Designing a minibinder for the phosphocarrier protein HPr

The target is the phosphocarrier protein HPr from Burkholderiaceae: MATVVYFEVGAVWSQSGAYAARDALVETARRFDSDILLIANGRRGNAKDGMAISSLQVRRGTSAQVLASGPDEEAALRALLPLLQEG

The starting design is a 68-residue minibinder: NPPFERKLRFMFNPKGFSNPAAIFAMARRDFEDELRKNADDPEFQRYLRQEFARFERRFARFLRRLQQ

Predicted structure:
Amino acid sequence: MATVVYFEVGAVWSQSGAYAARDALVETARRFDSDILLIANGRRGNAKDGMAISSLQVRRGTSAQVLASGPDEEAALRALLPLLQEG
Amino acid sequence: NPPFERKLRFMFNPKGFSNPAAIFAMARRDFEDELRKNADDPEFQRYLRQEFARFERRFARFLRRLQQ
Repeated sequence: MATVVYFEVGAVWSQSGAYAARDALVETARRFDSDILLIANGRRGNAKDGMAISSLQVRRGTSAQVLASGPDEEAALRALLPLLQEG
Repeated sequence: NPPFERKLRFMFNPKGFSNPAAIFAMARRDFEDELRKNADDPEFQRYLRQEFARFERRFARFLRRLQQ
């Protein structure tokens, strides 16, 4: 079972707060049992791995997808989407 | 316990889309890829078509509101 959500990355990801946003995303993602994958710029990264998220090089307005699969996937998406779209 | 439940939901978060057409094109490509990967499972393909039809209706409604 899986849910894919299509969204545009928020402004904080192009600002000086981007490292804190990445760290908050990863910390939040690690609280859930679901597998969570962020897809952008032709790459994909485990949302529980900060280096993987950095490698995507997301910026404000990047068209992205988050794929969550697991018993708490809805709760994970509800927590993560505001962080991905902050700003 | 149903460890093999096959489900895939298509959703979007409409905040601040600068290019709605690109978002939809990406979702449609993924849907078509899923149909191809599951060519031998007509029940799952019917499920996917129903799920994507819901996504299309929600996206069309969103686009109409953008133009108001």

All structures and binding effects here are computed rather than measured, and they could be mistaken.

Judge the variant with binder substitutions R9Y, N13F and F17Y: does predicted binding drop? Yes, it drops sharply. In the starting design, R9 forms salt bridges with target E73 and E74, N13 hydrogen-bonds to target Q85, and F17 rests against target F7 and E8. Trading charged and polar groups for rings may be costly, but the variant has no reliable pose to confirm this.

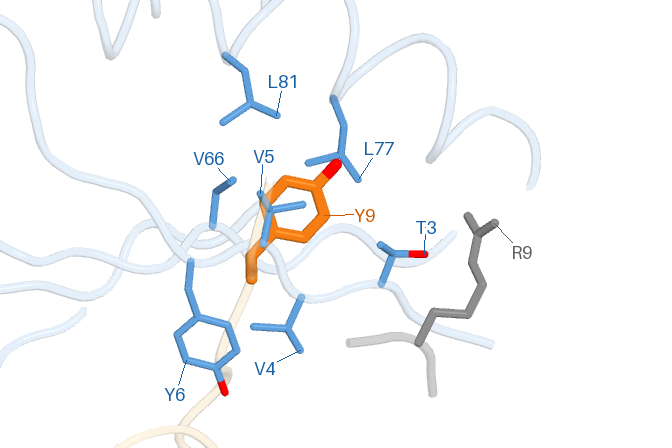
R9Y on the earlier pose near target T3, V4 and V5, with the old side chain gray, the new one orange and the target's residues blue. The close-ups each come from a single predicted structure, whose polar contacts are dashed; a bond that most other predictions lack is treated as absent in the text.

Do F12M and A27L disrupt the starting design's association with the target? Yes, modelled association is severely disrupted. Binder F12, on the strand, and A27, on the first helix, both touch target Y6. Methionine lacks a flat ring and leucine needs more room than alanine, so together they may spoil the fit around that tyrosine.

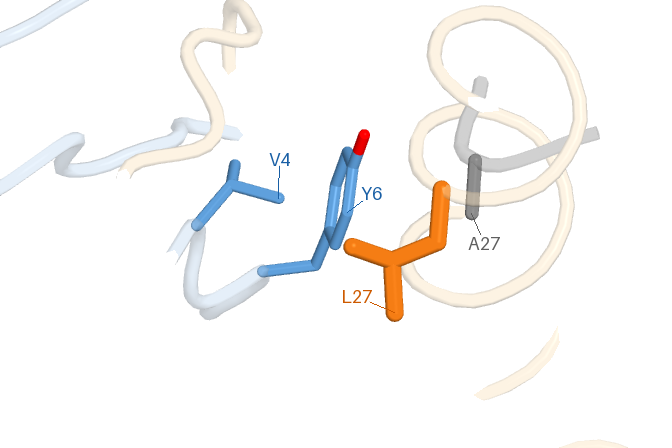
A27L laid onto the earlier pose, with target V4 and Y6.

Gain, loss or no change from K7M and F17K? A large predicted loss. Binder K7 lies against target M1 and pairs its backbone with target A2. Methionine could keep that pairing, while lysine at 17 might cover target F7 less well than phenylalanine, but this round cannot separate the substitutions.

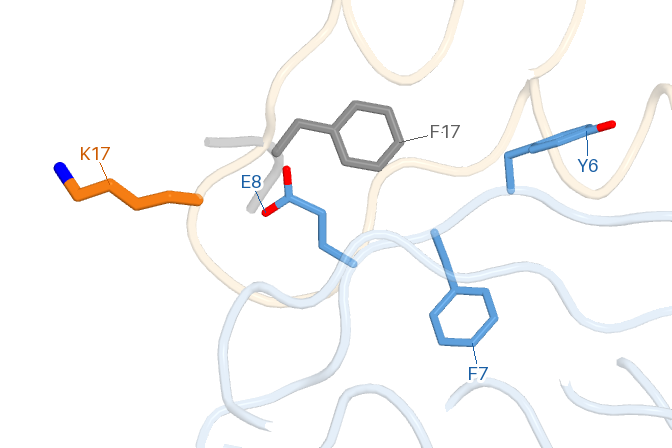
F17K laid onto the earlier pose, with target Y6, F7 and E8.

Judge the N13F and F17R variant: does binding drop? Yes, the prediction falls steeply, leaving no dependable pose. Both positions lie in the loop after the binder's strand. Phenylalanine cannot make asparagine's side-chain hydrogen bond to target Q85, and arginine at 17 brings no rescue despite the nearby negative charge of target E8.

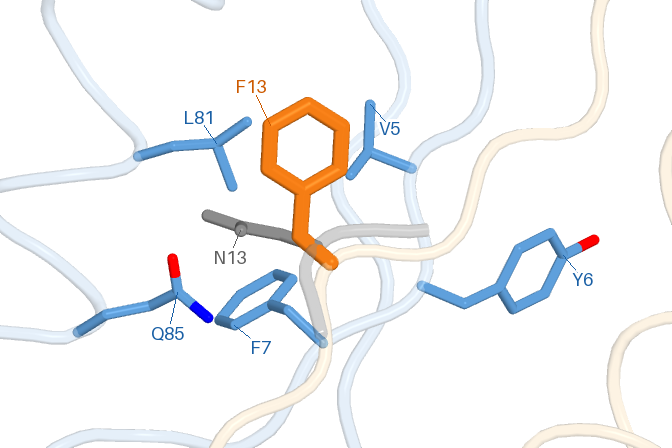
N13F with target Y6, L81 and Q85.

Do E5L, F12I and D30S disrupt association? Yes, it is predicted to suffer badly. Binder E5 only grazes target M1, but F12 and D30 both press against target Y6, and D30 also hydrogen-bonds to it. A branched isoleucine and a short serine plausibly hold that tyrosine less securely.

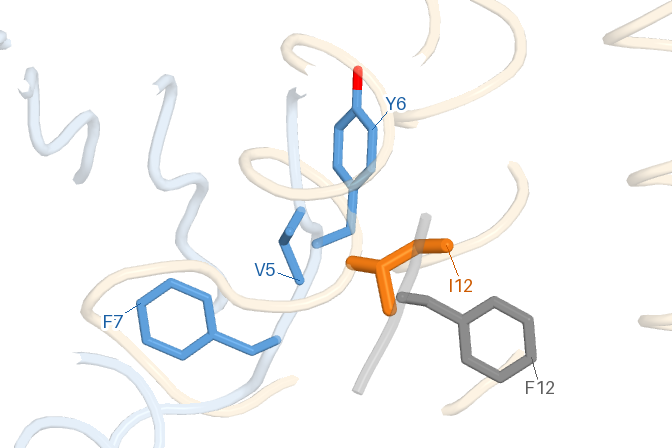
F12I laid onto the earlier pose, with target V5, Y6 and F7.

Gain, loss or no change from N13A and S18R? A large predicted gain, making this the best design so far. Binder A13 keeps the backbone bond to target Y6, now touches target L81, and bonds to target Q85 through its backbone. A methyl group may suit this nonpolar spot. Binder R18 keeps the backbone bond to target E8 but loses serine's side-chain bond and sits near the like-charged target R60, so its contacts suggest no obvious benefit.

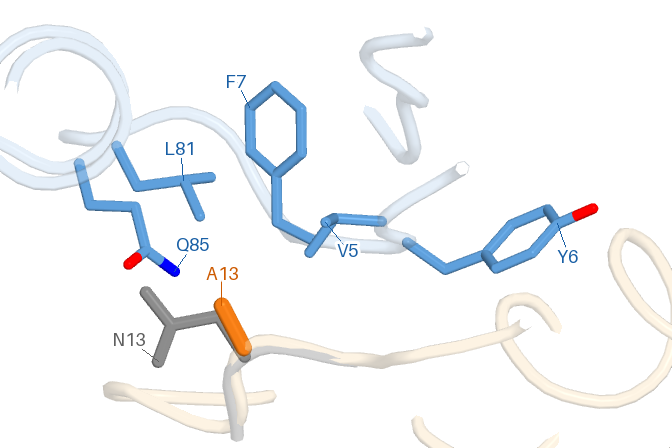
N13A with target Y6, L81 and Q85.

Judge E5M and F17D on this new background: does binding drop? Yes, computed binding drops a long way. Binder E5 has little contact with target M1 to lose. Aspartate at 17, however, removes the ring beside target F7 and would put a negative charge near target E8, making it the likelier cause.

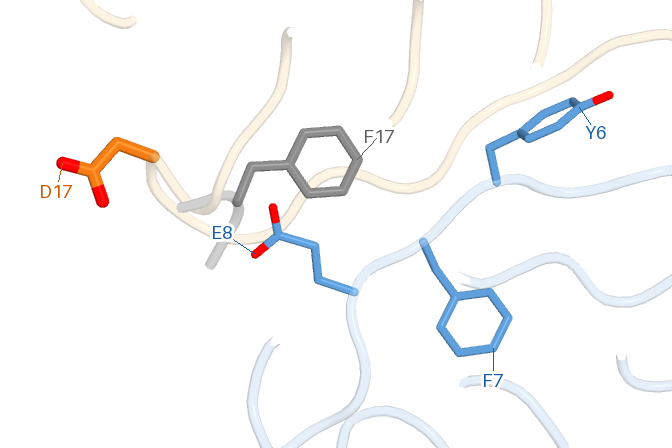
F17D laid onto the earlier pose, with target F7 and E8.

Do E5D, K7Q and Q67A disrupt association? Yes, predicted association is strongly disrupted. Binder K7 contacts target M1 and A2, while E5 is marginal and Q67 makes no lasting contact. Since glutamine could keep the backbone bond to target A2, the contacts do not explain so large an effect.

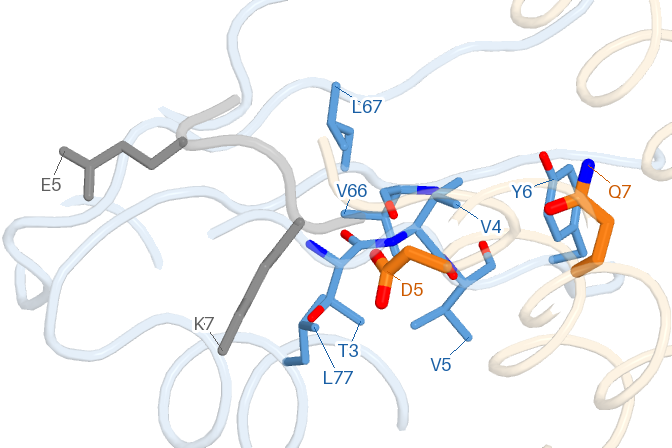
K7Q and E5D laid onto the earlier pose, with target T3, V4 and V5.

Gain, loss or no change from F10A and A13T? A heavy loss is predicted. Binder F10 covers target V4, and alanine offers far less nonpolar surface there. Threonine may also crowd the spot where binder A13 meets target L81, though the new pose is too uncertain to tell.

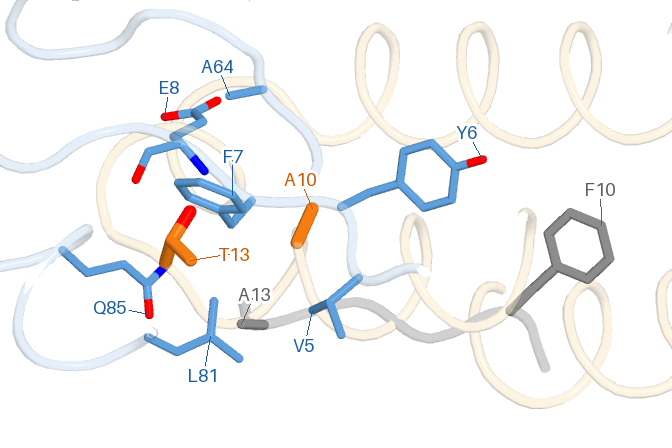
A13T and F10A laid onto the earlier pose, with target Y6, L81 and Q85.

Judge the F10M and D30L variant: does binding drop? Yes, it is expected to drop greatly. In the best design so far, D30 hydrogen-bonds to target Y6 and Q65, which a leucine side chain cannot do. Replacing the ring over target V4 with flexible methionine may add to the cost.

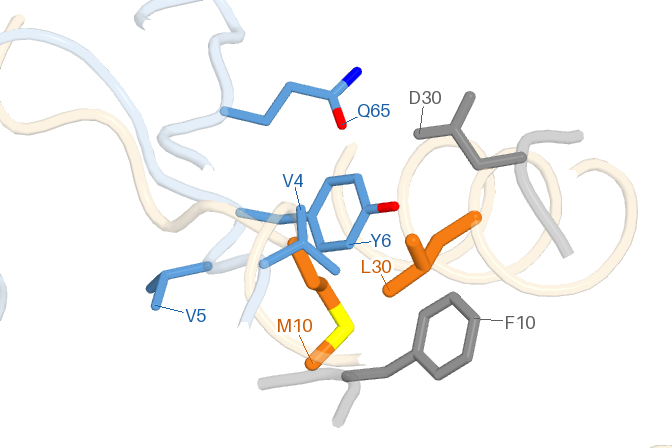
D30L and F10M laid onto the earlier pose, with target V4, Y6 and Q65.

Do M11Y and I23M disrupt association? Yes, modelled association weakens. Binder Y11 preserves the contact with target T3 and the backbone bonds to target V4 and Y6. Position 23, however, leaves target F7, E8 and S63 for Y6, and binder A13 loses its hold on target L81 and Q85. A new backbone bond from binder K15 to target Q85 apparently does not compensate.

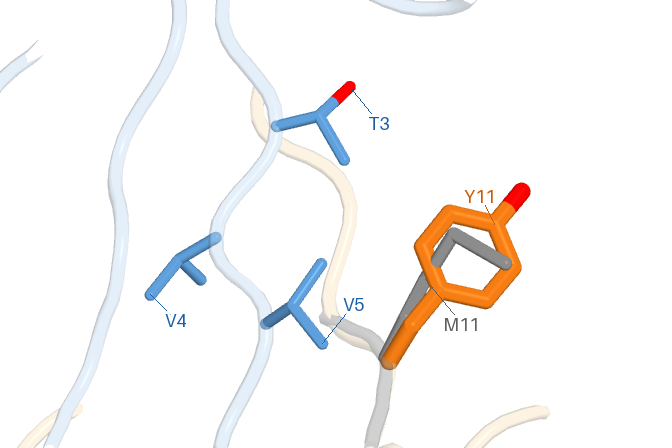
M11Y with target T3, V4 and V5.

Gain, loss or no change from R9P and M11A? A large computed loss. Binder R9 and M11 pair their backbones with target A2, V4 and Y6, extending the target's sheet. Proline lacks the amide hydrogen needed for full pairing, and alanine offers target T3 less to lean on, so the strand may no longer dock.

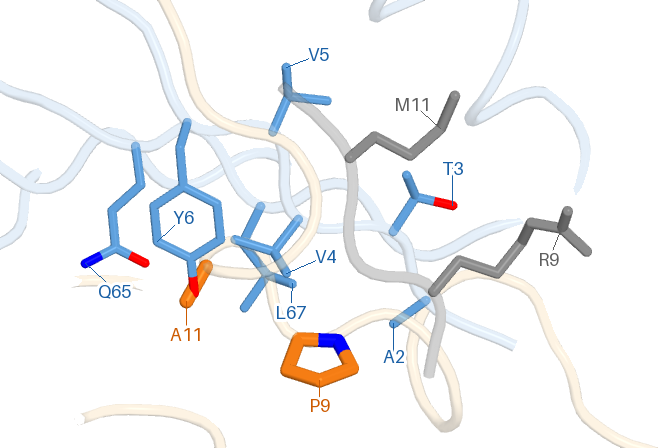
R9P and M11A laid onto the earlier pose, with target A2, T3, V4 and Y6.

Judge the F4A and F17I variant: does binding drop? No, predicted binding climbs, and both substitutions are carried forward. Binder position 4 has no stable contact before or after, while I17 stays against target E8 and lets go of target F7. Elsewhere, binder F10 reaches target Y6, binder M26 reaches target A64, and binder K15 switches to bonding target Q85 through its own backbone. The gain may come from this resettling.

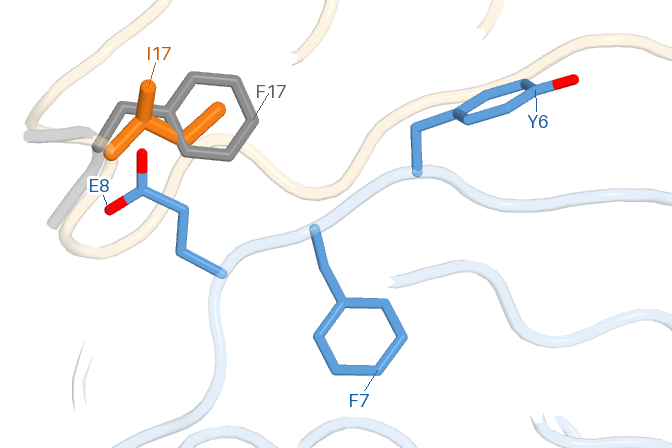
F17I with target Y6, F7 and E8.

Do R18E and D30P disrupt association? Yes, the predicted disruption is severe. Glutamate at 18 would remove a like-charge pairing with target R60 but could create another with target E8. Proline at 30 gives up aspartate's hydrogen bonds to target Y6 and Q65 and may also bend the binder's first helix.

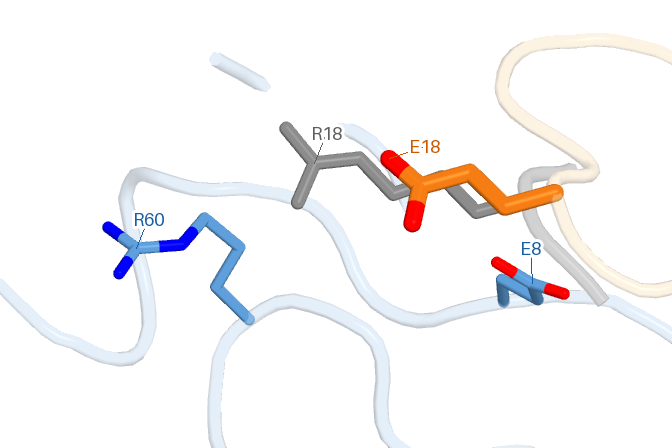
R18E with target E8 and R60.

Gain, loss or no change from K15Y and N19Y? A predicted loss. Binder Y15 keeps the contacts with target Q85, and Y19 keeps its backbone bond to target E8 while adding side-chain contact. The cost may arise farther away, where binder F10 parts from target Y6 and binder M26 from target Q65.

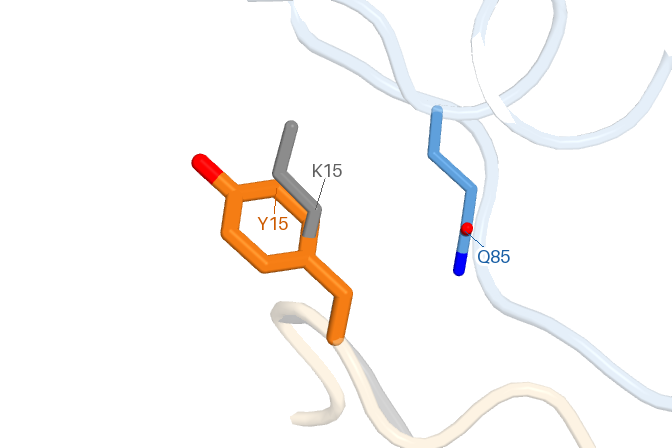
K15Y with target Q85.

Judge the R9K and R18S variant: does binding drop? No, predicted binding holds about steady, and the best design so far stays as it is. Binder K9 retains the backbone pairing and the salt bridge with target E74, but loses the bridge to target E73, the hydrogen bond to T3 and the contact with M1. Binder S18 regains its side-chain bond to target E8. These effects may be small or may cancel.

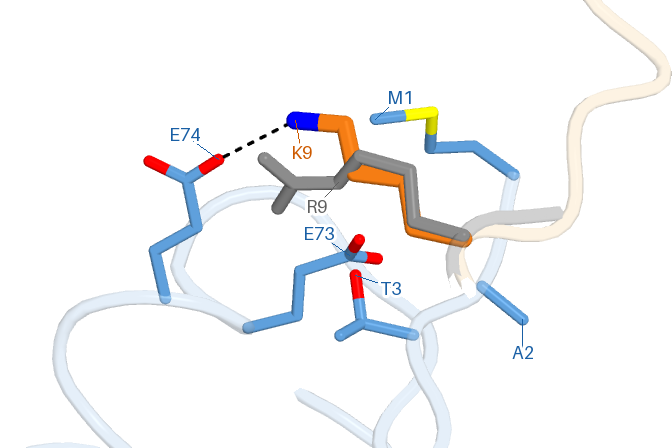
R9K with target M1, T3, E73 and E74.

Do K7R, L8I and F44M disrupt association? No, modelled association is promoted, and the substitutions are kept. Binder R7 holds the backbone bond to target A2 but leaves target M1, which now pairs with the backbone of binder A4. Position 8 shifts from target A2 to V4, and binder M11 from target T3 to V5. Isoleucine's preference for strands may help, though no substitution is tested alone, and binder M44 makes no persistent target contact.

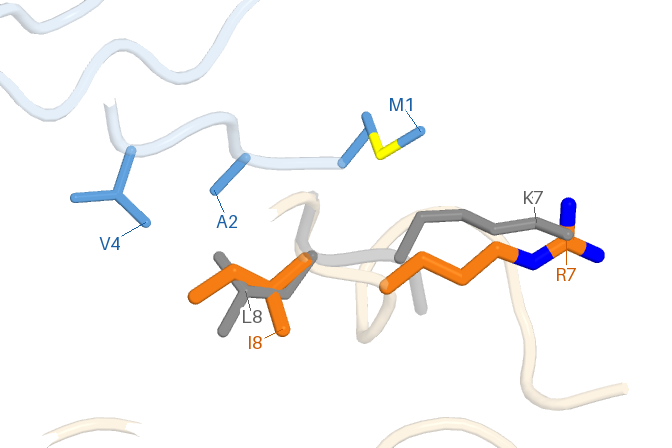
K7R and L8I with target M1, A2 and V4.

Gain, loss or no change from M11E, A13D and M26E? Essentially no predicted change, so none is kept. Binder E11 and D13 preserve the backbone pairing, with D13 leaving target L81 and turning its side chain to target Q85. Binder E26 keeps target Y6 but loses S63 and A64. Bonds from binder K15 to target Q85 and binder D30 to target Q65 also go. The intact strand pairing may explain this tolerance.

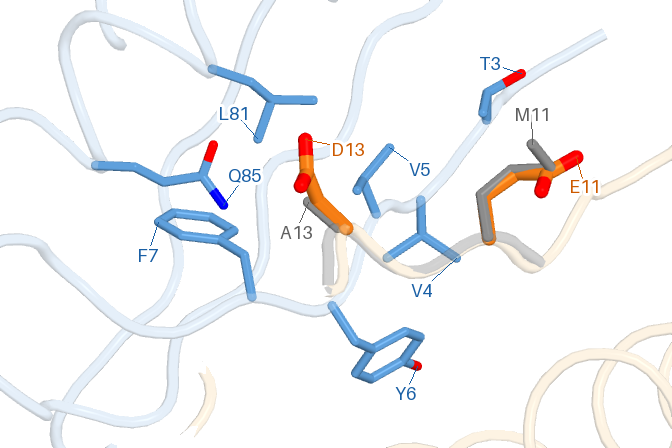
A13D and M11E with target V5, Y6, L81 and Q85.

The best design overall carries F4A, K7R, L8I, N13A, F17I, S18R and F44M, has a confidently modelled interface, and is predicted to bind far better than the start: NPPAERRIRFMFAPKGIRNPAAIFAMARRDFEDELRKNADDPEMQRYLRQEFARFERRFARFLRRLQQ

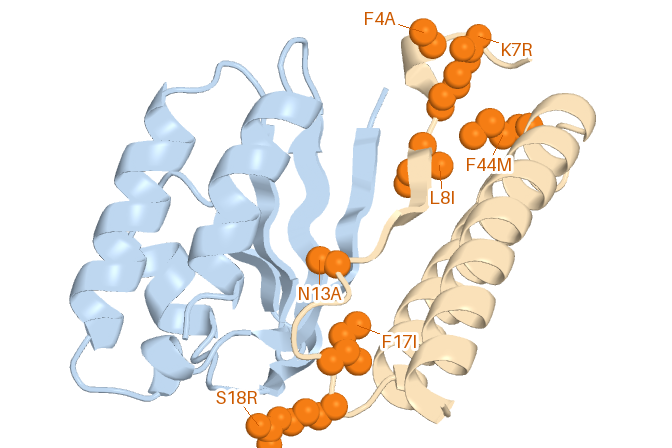
The final complex, with the target pale blue, the binder pale orange and side chains that differ from the start as orange spheres.

The predictions favor a binder whose backbone at positions 7, 9, 11 and 13 pairs with target A2, V4 and Y6. Along that stretch, they favor nonpolar I8 and F10 over target V4, arginine or lysine at 9 facing target E74, and a small residue at 13, where alanine serves and aspartate is tolerated. Target Y6 is best enclosed by binder F10, F12, M26, A27 and F55, with D30 supplying a hydrogen bond. Near target E8, the preferred design has isoleucines at 17 and 23 and backbone bonds from 18 and 19.

Because the substitutions come in groups, the warnings are less certain individually. The predictions disfavor proline at binder positions 9 and 30, losing the rings at 10 and 12 or the aspartate at 30, added bulk at 27, aromatic residues at 13, 15 and 19, and charge at 17.